Q: The target is a PPC domain-containing protein from Actinomycetota: MKLLRVKPGEEVIETLTRRAAEEGITNGAIVSLIGAVDECAISNMLAGDAGTDIVNEYRQPLELSGTGEIRDGKVHVHVVLGQEGDKALAGHLHRARVETFFVHAYTIALEEG

The starting nanobody, numbered sequentially, is: DVQLVESGGGLVQPGGSLRLSCAASGRTSSLNLMGWFRQAPGKEREFIGAITSSGLTHYYALSEKGRFTISRDNSKNTLYLQMNSLRPEDTAVYYCAAQEKDDIEESAYGYWGQGTLVTVSS

This is the structural model for those sequences.
Amino acid sequence: MKLLRVKPGEEVIETLTRRAAEEGITNGAIVSLIGAVDECAISNMLAGDAGTDIVNEYRQPLELSGTGEIRDGKVHVHVVLGQEGDKALAGHLHRARVETFFVHAYTIALEEG
Amino acid sequence: DVQLVESGGGLVQPGGSLRLSCAASGRTSSLNLMGWFRQAPGKEREFIGAITSSGLTHYYALSEKGRFTISRDNSKNTLYLQMNSLRPEDTAVYYCAAQEKDDIEESAYGYWGQGTLVTVSS
Repeated sequence: MKLLRVKPGEEVIETLTRRAAEEGITNGAIVSLIGAVDECAISNMLAGDAGTDIVNEYRQPLELSGTGEIRDGKVHVHVVLGQEGDKALAGHLHRARVETFFVHAYTIALEEG
Repeated sequence: DVQLVESGGGLVQPGGSLRLSCAASGRTSSLNLMGWFRQAPGKEREFIGAITSSGLTHYYALSEKGRFTISRDNSKNTLYLQMNSLRPEDTAVYYCAAQEKDDIEESAYGYWGQGTLVTVSS
């Protein structure tokens, strides 16, 4: 198991992609994703059409938890984001930026698929 | 080399409709995600939506909720943006963009058109 770290000033998807490549992980499972972000873009499928994704952006501190995978070097994660007032946003993470805290991805490399 | 050329911009009244086209030429066989962005005066460029070459995946920014439809005709290498119920705040330069991957982030698009101006005013 490898711990991939995202630090203040870094973007989550780009950094996890780079860190996975540095560890030689082209295929893997992200079994735990945890931390906090200050900006993100997430998407969800349109209720009447799974082929249409609606993208929404947030600029605020958010508690992050999630899981994902790495396929052919591409990071794919789904997240739950805790926001002020104990509400949850959830979706496919396209981007997130860390300013204050961190994001950690606990990752298992898989055999070539 | 890939070249993208937008057309169809112009002046339209609030509540009206407009269809933008983006013709792709050159080495277009490697293109996958094609999309539309816009930039209003004094604002950052913002994502509108995108569609994969297969047509199976569409992306739309929430702000465009139901007013805009993206389509593409791969036999003509042309991307379309149908805009309905136009408002003055839709006034912007509209850009076509393309990439070989499936990443909606603006930095992932390697090819851009020159833009076409849409003005929504009474």

A: All structures and binding effects described here are computed predictions rather than measurements.

Q: What does H to F at position 58 of the binder do?

A: It is predicted to impair binding. Binder H58, in CDR2, pairs its backbone with target G51 and D53 and rests against T52. The variant cannot be placed reliably, so the cause is unclear.

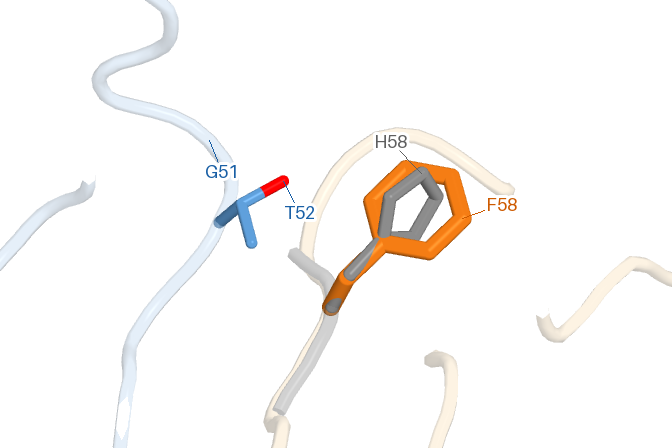
H to F at position 58, overlaid on the earlier pose near target G51 and T52, with the old side chain gray, the new orange and target residues blue. Only one of the repeated predictions is pictured each time, with dashes for its possible hydrogen bonds; some don't hold up in repeat predictions, and the text doesn't count them.

Q: And I to Y at position 104?

A: The modelled interaction gets weaker. Binder I104, in CDR3, lies against target V55 and H94. Tyrosine may fit poorly there, though its placement is uncertain.

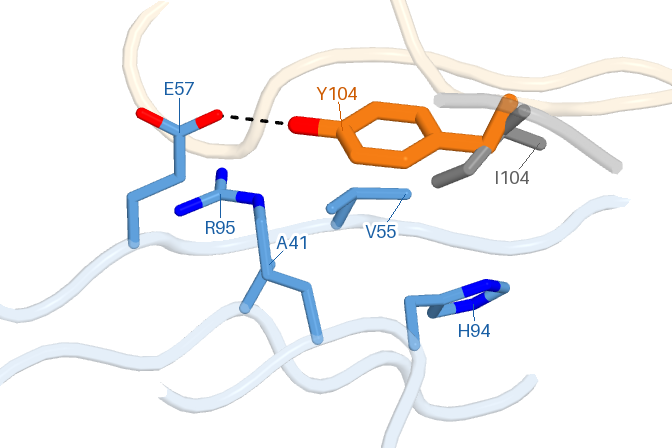
I to Y at position 104, near target V55 and H94.

Q: What about H to Y at position 58 with Y to T at position 59?

A: The pair is expected to hurt. It replaces the binder rings touching target T52 (H58) and target D53 and H94 (Y59). No dependable pose emerges, and neither substitution can be blamed alone.

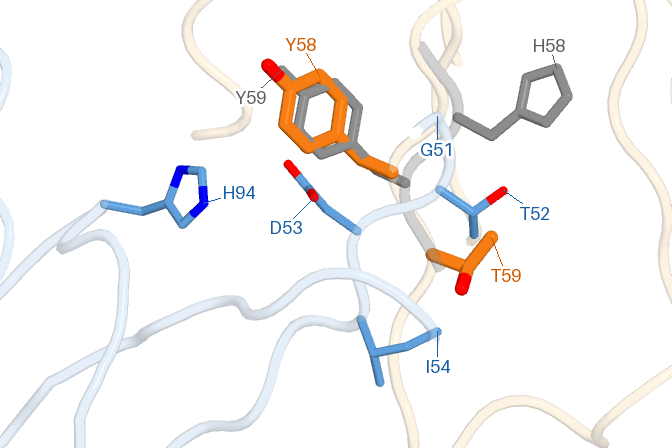
H to Y at position 58 and Y to T at position 59, near target T52, D53 and H94.

Q: How does E to N at position 105 fare?

A: It is predicted to improve binding and becomes the baseline. Binder E105 forms a salt bridge with target R95. Asparagine still lies against R95 but hydrogen-bonds to it and to the target's H94 backbone. An amide can donate as well as accept hydrogen bonds, which may outweigh the lost charge.

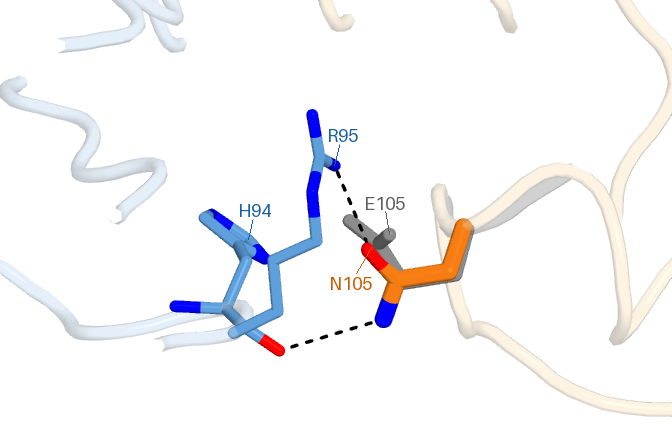
E to N at position 105, beside target H94 and R95.

Q: What about L to V at position 56 plus Y to G at position 59?

A: The predicted effect is strongly negative, with no trustworthy pose. Binder L56 only grazes target G51, whereas Y59 covers target D53, V55 and H94. Glycine plausibly removes that packing and loosens the backbone, but its effect is not isolated.

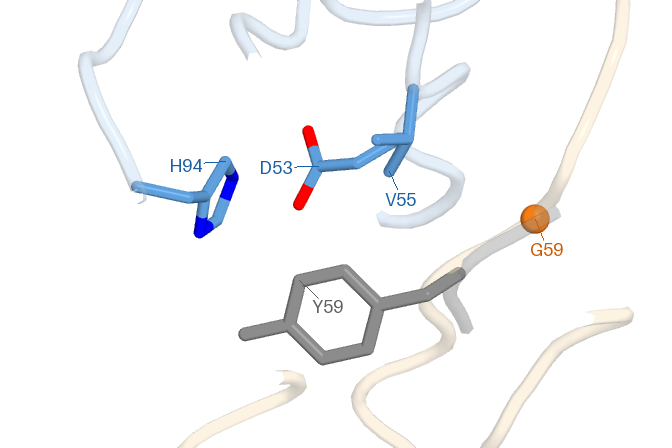
Y to G at position 59, overlaid on the baseline pose near target D53, V55 and H94.

Q: And I to T at position 104?

A: The modelled interaction gets much weaker. The new contacts are uncertain, but smaller, polar threonine probably cannot replace isoleucine's hydrophobic contact with target V55 and H94.

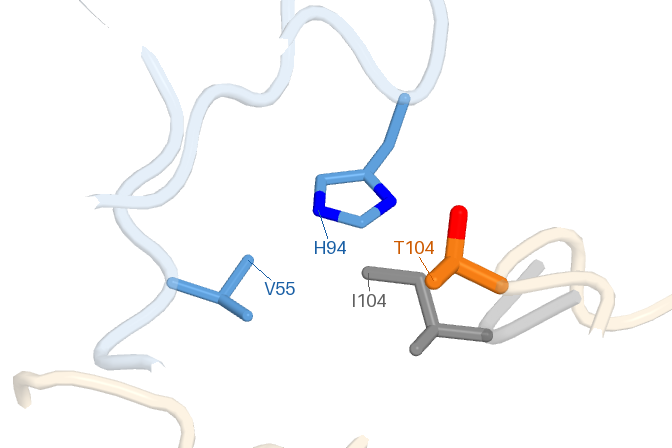
I to T at position 104, overlaid on the baseline pose near target V55 and H94.

Q: What does N to H at position 105 do?

A: It is expected to hurt greatly. No reliable arrangement emerges, but a rigid ring may miss asparagine's hydrogen bonds to target H94 and R95.

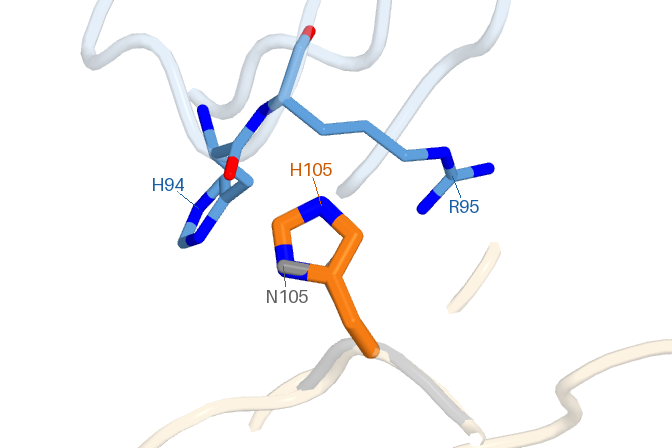
N to H at position 105, overlaid on the baseline pose near target H94 and R95.

Q: How about H to N at position 58 with N to Y at position 105?

A: This variant is predicted to bind far more weakly. It gives up the ring against target T52 and the amide bonded to target H94 and R95. Its pose is unresolved, and either loss could matter.

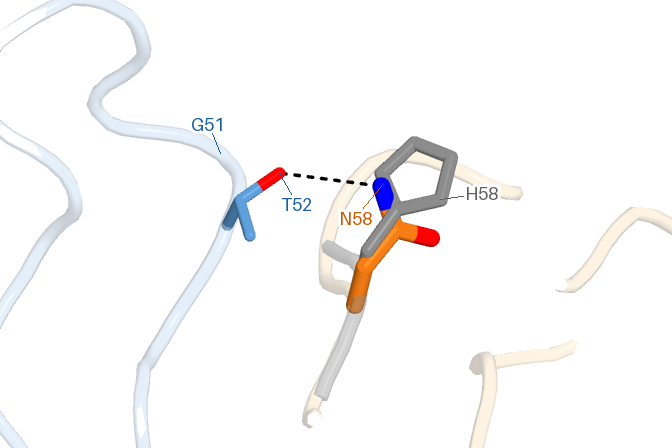
H to N at position 58, near target G51 and T52.

Q: And Y to E at position 59 with D to Y at position 102?

A: They are predicted to impair binding severely, leaving no convincing pose. Binder Y59 touches target D53, V55 and H94, while binder D102's backbone bonds to target K74. Glutamate might repel target D53, though either substitution could be responsible.

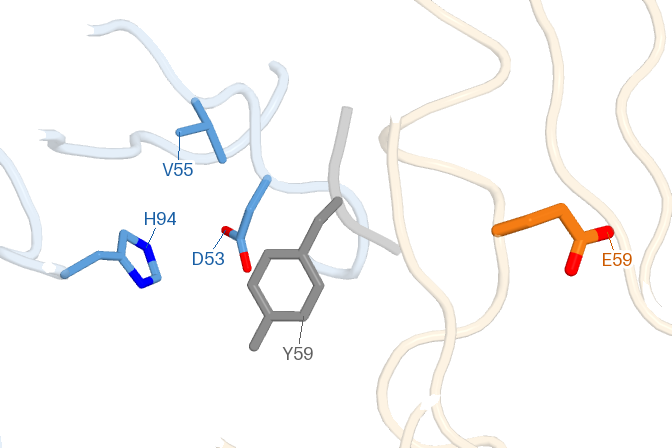
Y to E at position 59, overlaid on the baseline pose near target D53, V55 and H94.

Q: What about H to Y at position 58 with K to E at position 101?

A: The modelled interaction gets much stronger, and both join N105 in the baseline. Binder K101 has no steady partner, whereas negatively charged E101 forms a salt bridge with target K74.

The strand pairing also slips by one residue. Binder T57 takes over position 58's backbone bonds to target G51 and D53. Binder Y58 replaces Y59 against target D53 and V55, and Y59 replaces binder Y60 against target T52. Both the charge pair and this new register may contribute.

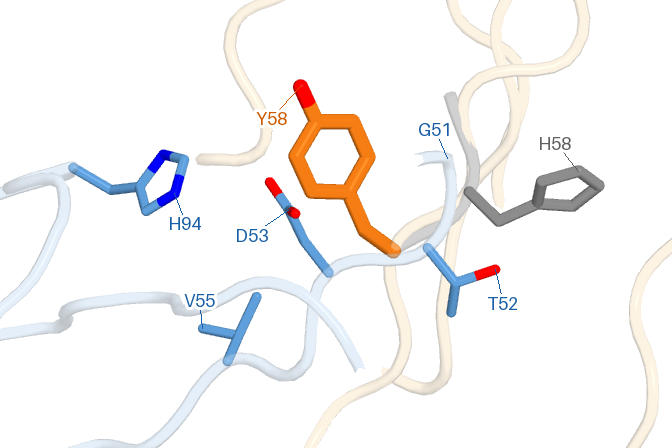
H to Y at position 58, near target T52, D53 and V55.

Q: How do Y to F at position 58 and I to V at position 104 fare?

A: Together they are expected to hurt badly. The strand slips back, with binder F58 bonding to target G51 and D53 in place of binder T57. The shorter V104 keeps target H94 but loses V55. Both substituted positions thus leave target V55, which may explain the drop.

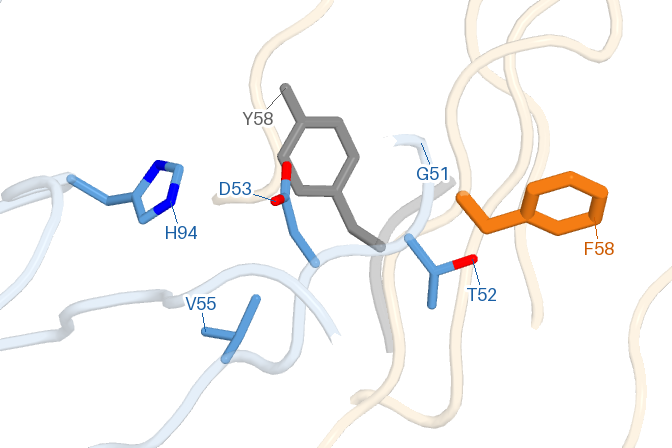
Y to F at position 58, near target G51, D53 and V55.

Q: And N to S at position 105?

A: The predicted effect is strongly negative. Serine only brushes target H94 and R95, apparently too short to make asparagine's hydrogen bonds.

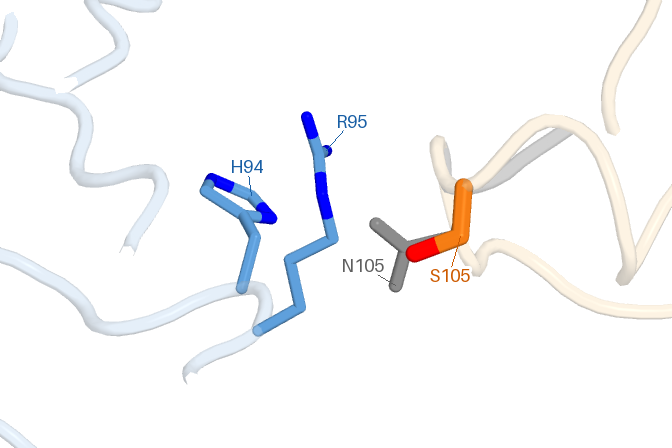
N to S at position 105, beside target H94 and R95.

Q: What about N to Q at position 105?

A: It is predicted to bind more weakly. Glutamine stays against target R95 but loses the hydrogen bonds to it and H94. The extra carbon probably carries the amide out of position.

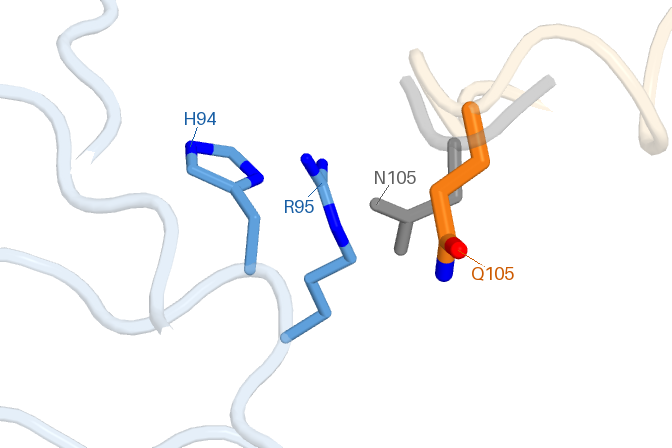
N to Q at position 105, beside target H94 and R95.

Q: What comes of T to N at position 57 with N to Y at position 105?

A: The modelled interaction gets much weaker. Binder N57 loses the backbone pairing with target G51 and D53. Binder Y105 touches target A41, H94 and R95 without asparagine's hydrogen bonds. The pose shifts, adding a salt bridge from binder E44 to target R59, which apparently cannot compensate.

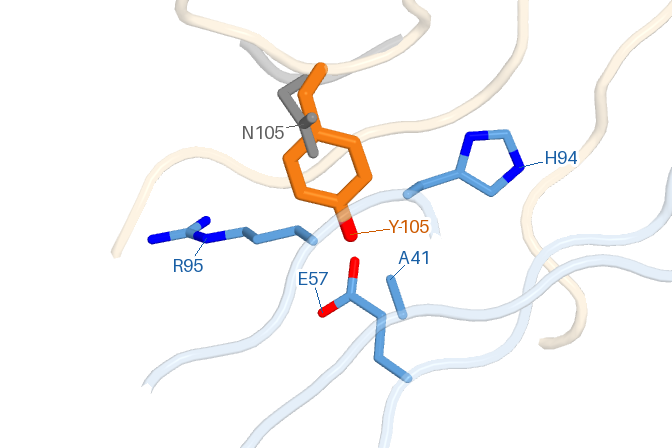
N to Y at position 105, near target A41, H94 and R95.

Q: And Y to M at position 59?

A: It is expected to hurt. Methionine keeps the backbone bonds to target D53 and V55, but contact with target T52 passes to binder T57, and binder L62 leaves target I54. The ring seems to help seat this stretch.

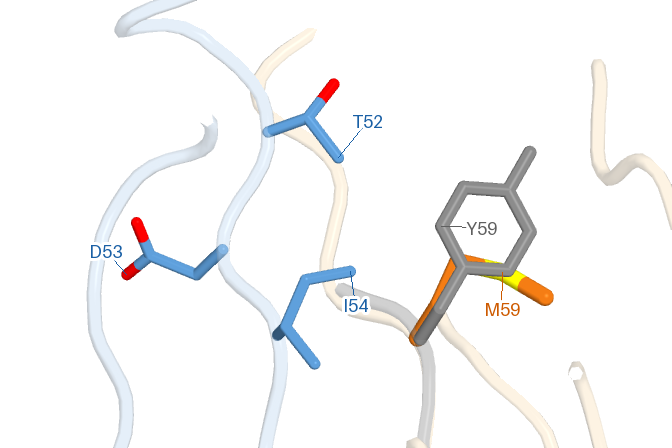
Y to M at position 59, near target T52, D53 and I54.

Q: How does I to Y at position 104 do on this baseline?

A: It is predicted to impair binding greatly. Tyrosine retains target V55 and H94, reaches A41 and hydrogen-bonds to E57. However, binder Y60 loses its own bond to target E57, and binder Y58 leaves target V55, suggesting that the larger ring displaces its neighbours.

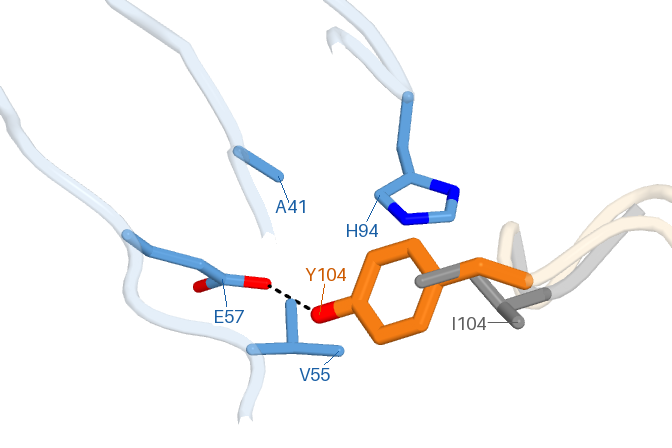
I to Y at position 104, near target A41, V55, E57 and H94.

Q: What about Y to R at position 58?

A: The predicted effect is negative. Arginine gains a salt bridge with target D49 and a hydrogen bond to T52, but the pose shifts and the strand returns to its old register. Tyrosine's packing against target D53 and V55 may be worth more.

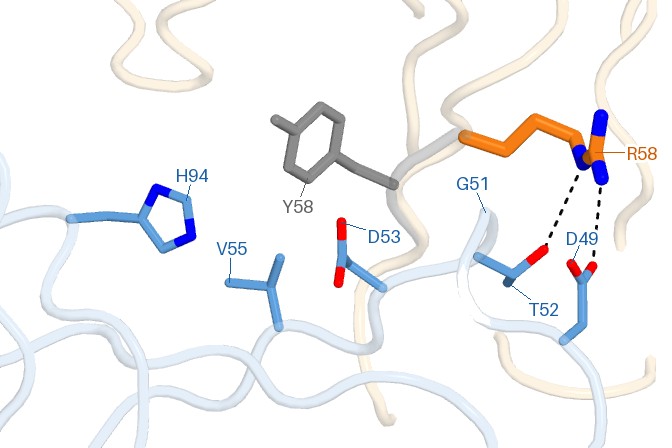
Y to R at position 58, near target D49, T52 and D53.

Q: And T to Y at position 57 with E to Q at position 101?

A: This variant is predicted to bind more weakly. Binder Y57 leans on target G51 but cedes the backbone pairing to binder Y58, restoring the old register. Neutral Q101 loses the salt bridge with target K74. Either change could account for the result.

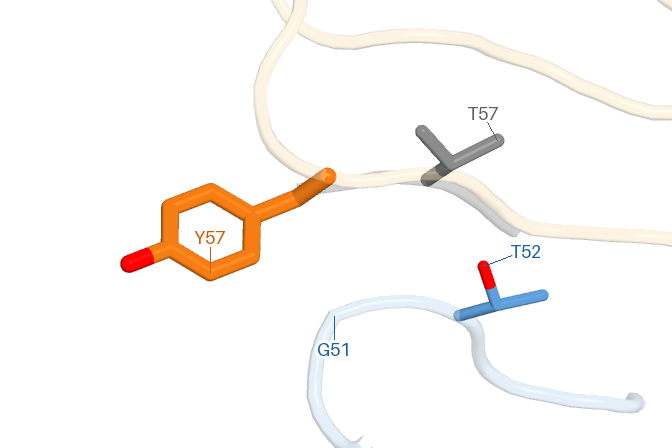
T to Y at position 57, near target G51 and T52.

Q: What does I to L at position 104 do?

A: The modelled interaction gets weaker. Leucine keeps target H94 but loses V55, and binder N105 loses its hydrogen bond to target R95. Since the size is unchanged, branching probably matters.

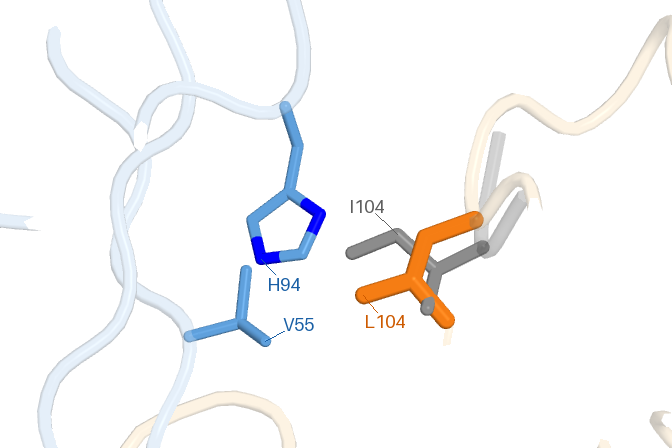
I to L at position 104, near target V55 and H94.

Q: Which design comes out best overall?

A: It combines H to Y at position 58, K to E at position 101 and E to N at position 105. It is predicted to bind much more tightly than the start, with moderate confidence in the modelled interface: DVQLVESGGGLVQPGGSLRLSCAASGRTSSLNLMGWFRQAPGKEREFIGAITSSGLTYYYALSEKGRFTISRDNSKNTLYLQMNSLRPEDTAVYYCAAQEEDDINESAYGYWGQGTLVTVSS

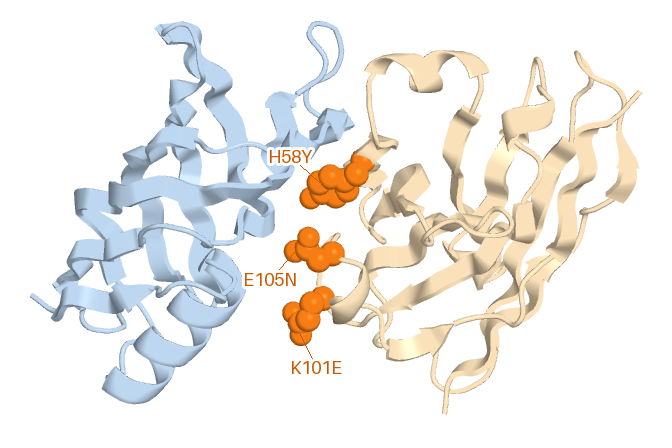
The final complex, with the target pale blue, the binder pale orange and side chains differing from the start as orange spheres.

Q: What does this target want from a binder?

A: The predictions favor a strand whose backbone pairs with target G51, D53 and V55 through binder T57, Y59 and A61. In that register, they prefer tyrosine at binder position 58, against target D53 and V55, and at 59, against target T52.

In CDR3, they favor isoleucine at 104, spanning target V55 and H94, and asparagine at 105, whose short amide bonds to target H94 and R95. Glutamate at 101 complements target K74, though its benefit is never separated from that of binder Y58.

They disfavor changing the size or branching at 104, using shorter, longer or aromatic side chains at 105, and gaining new contacts at the cost of the strand register.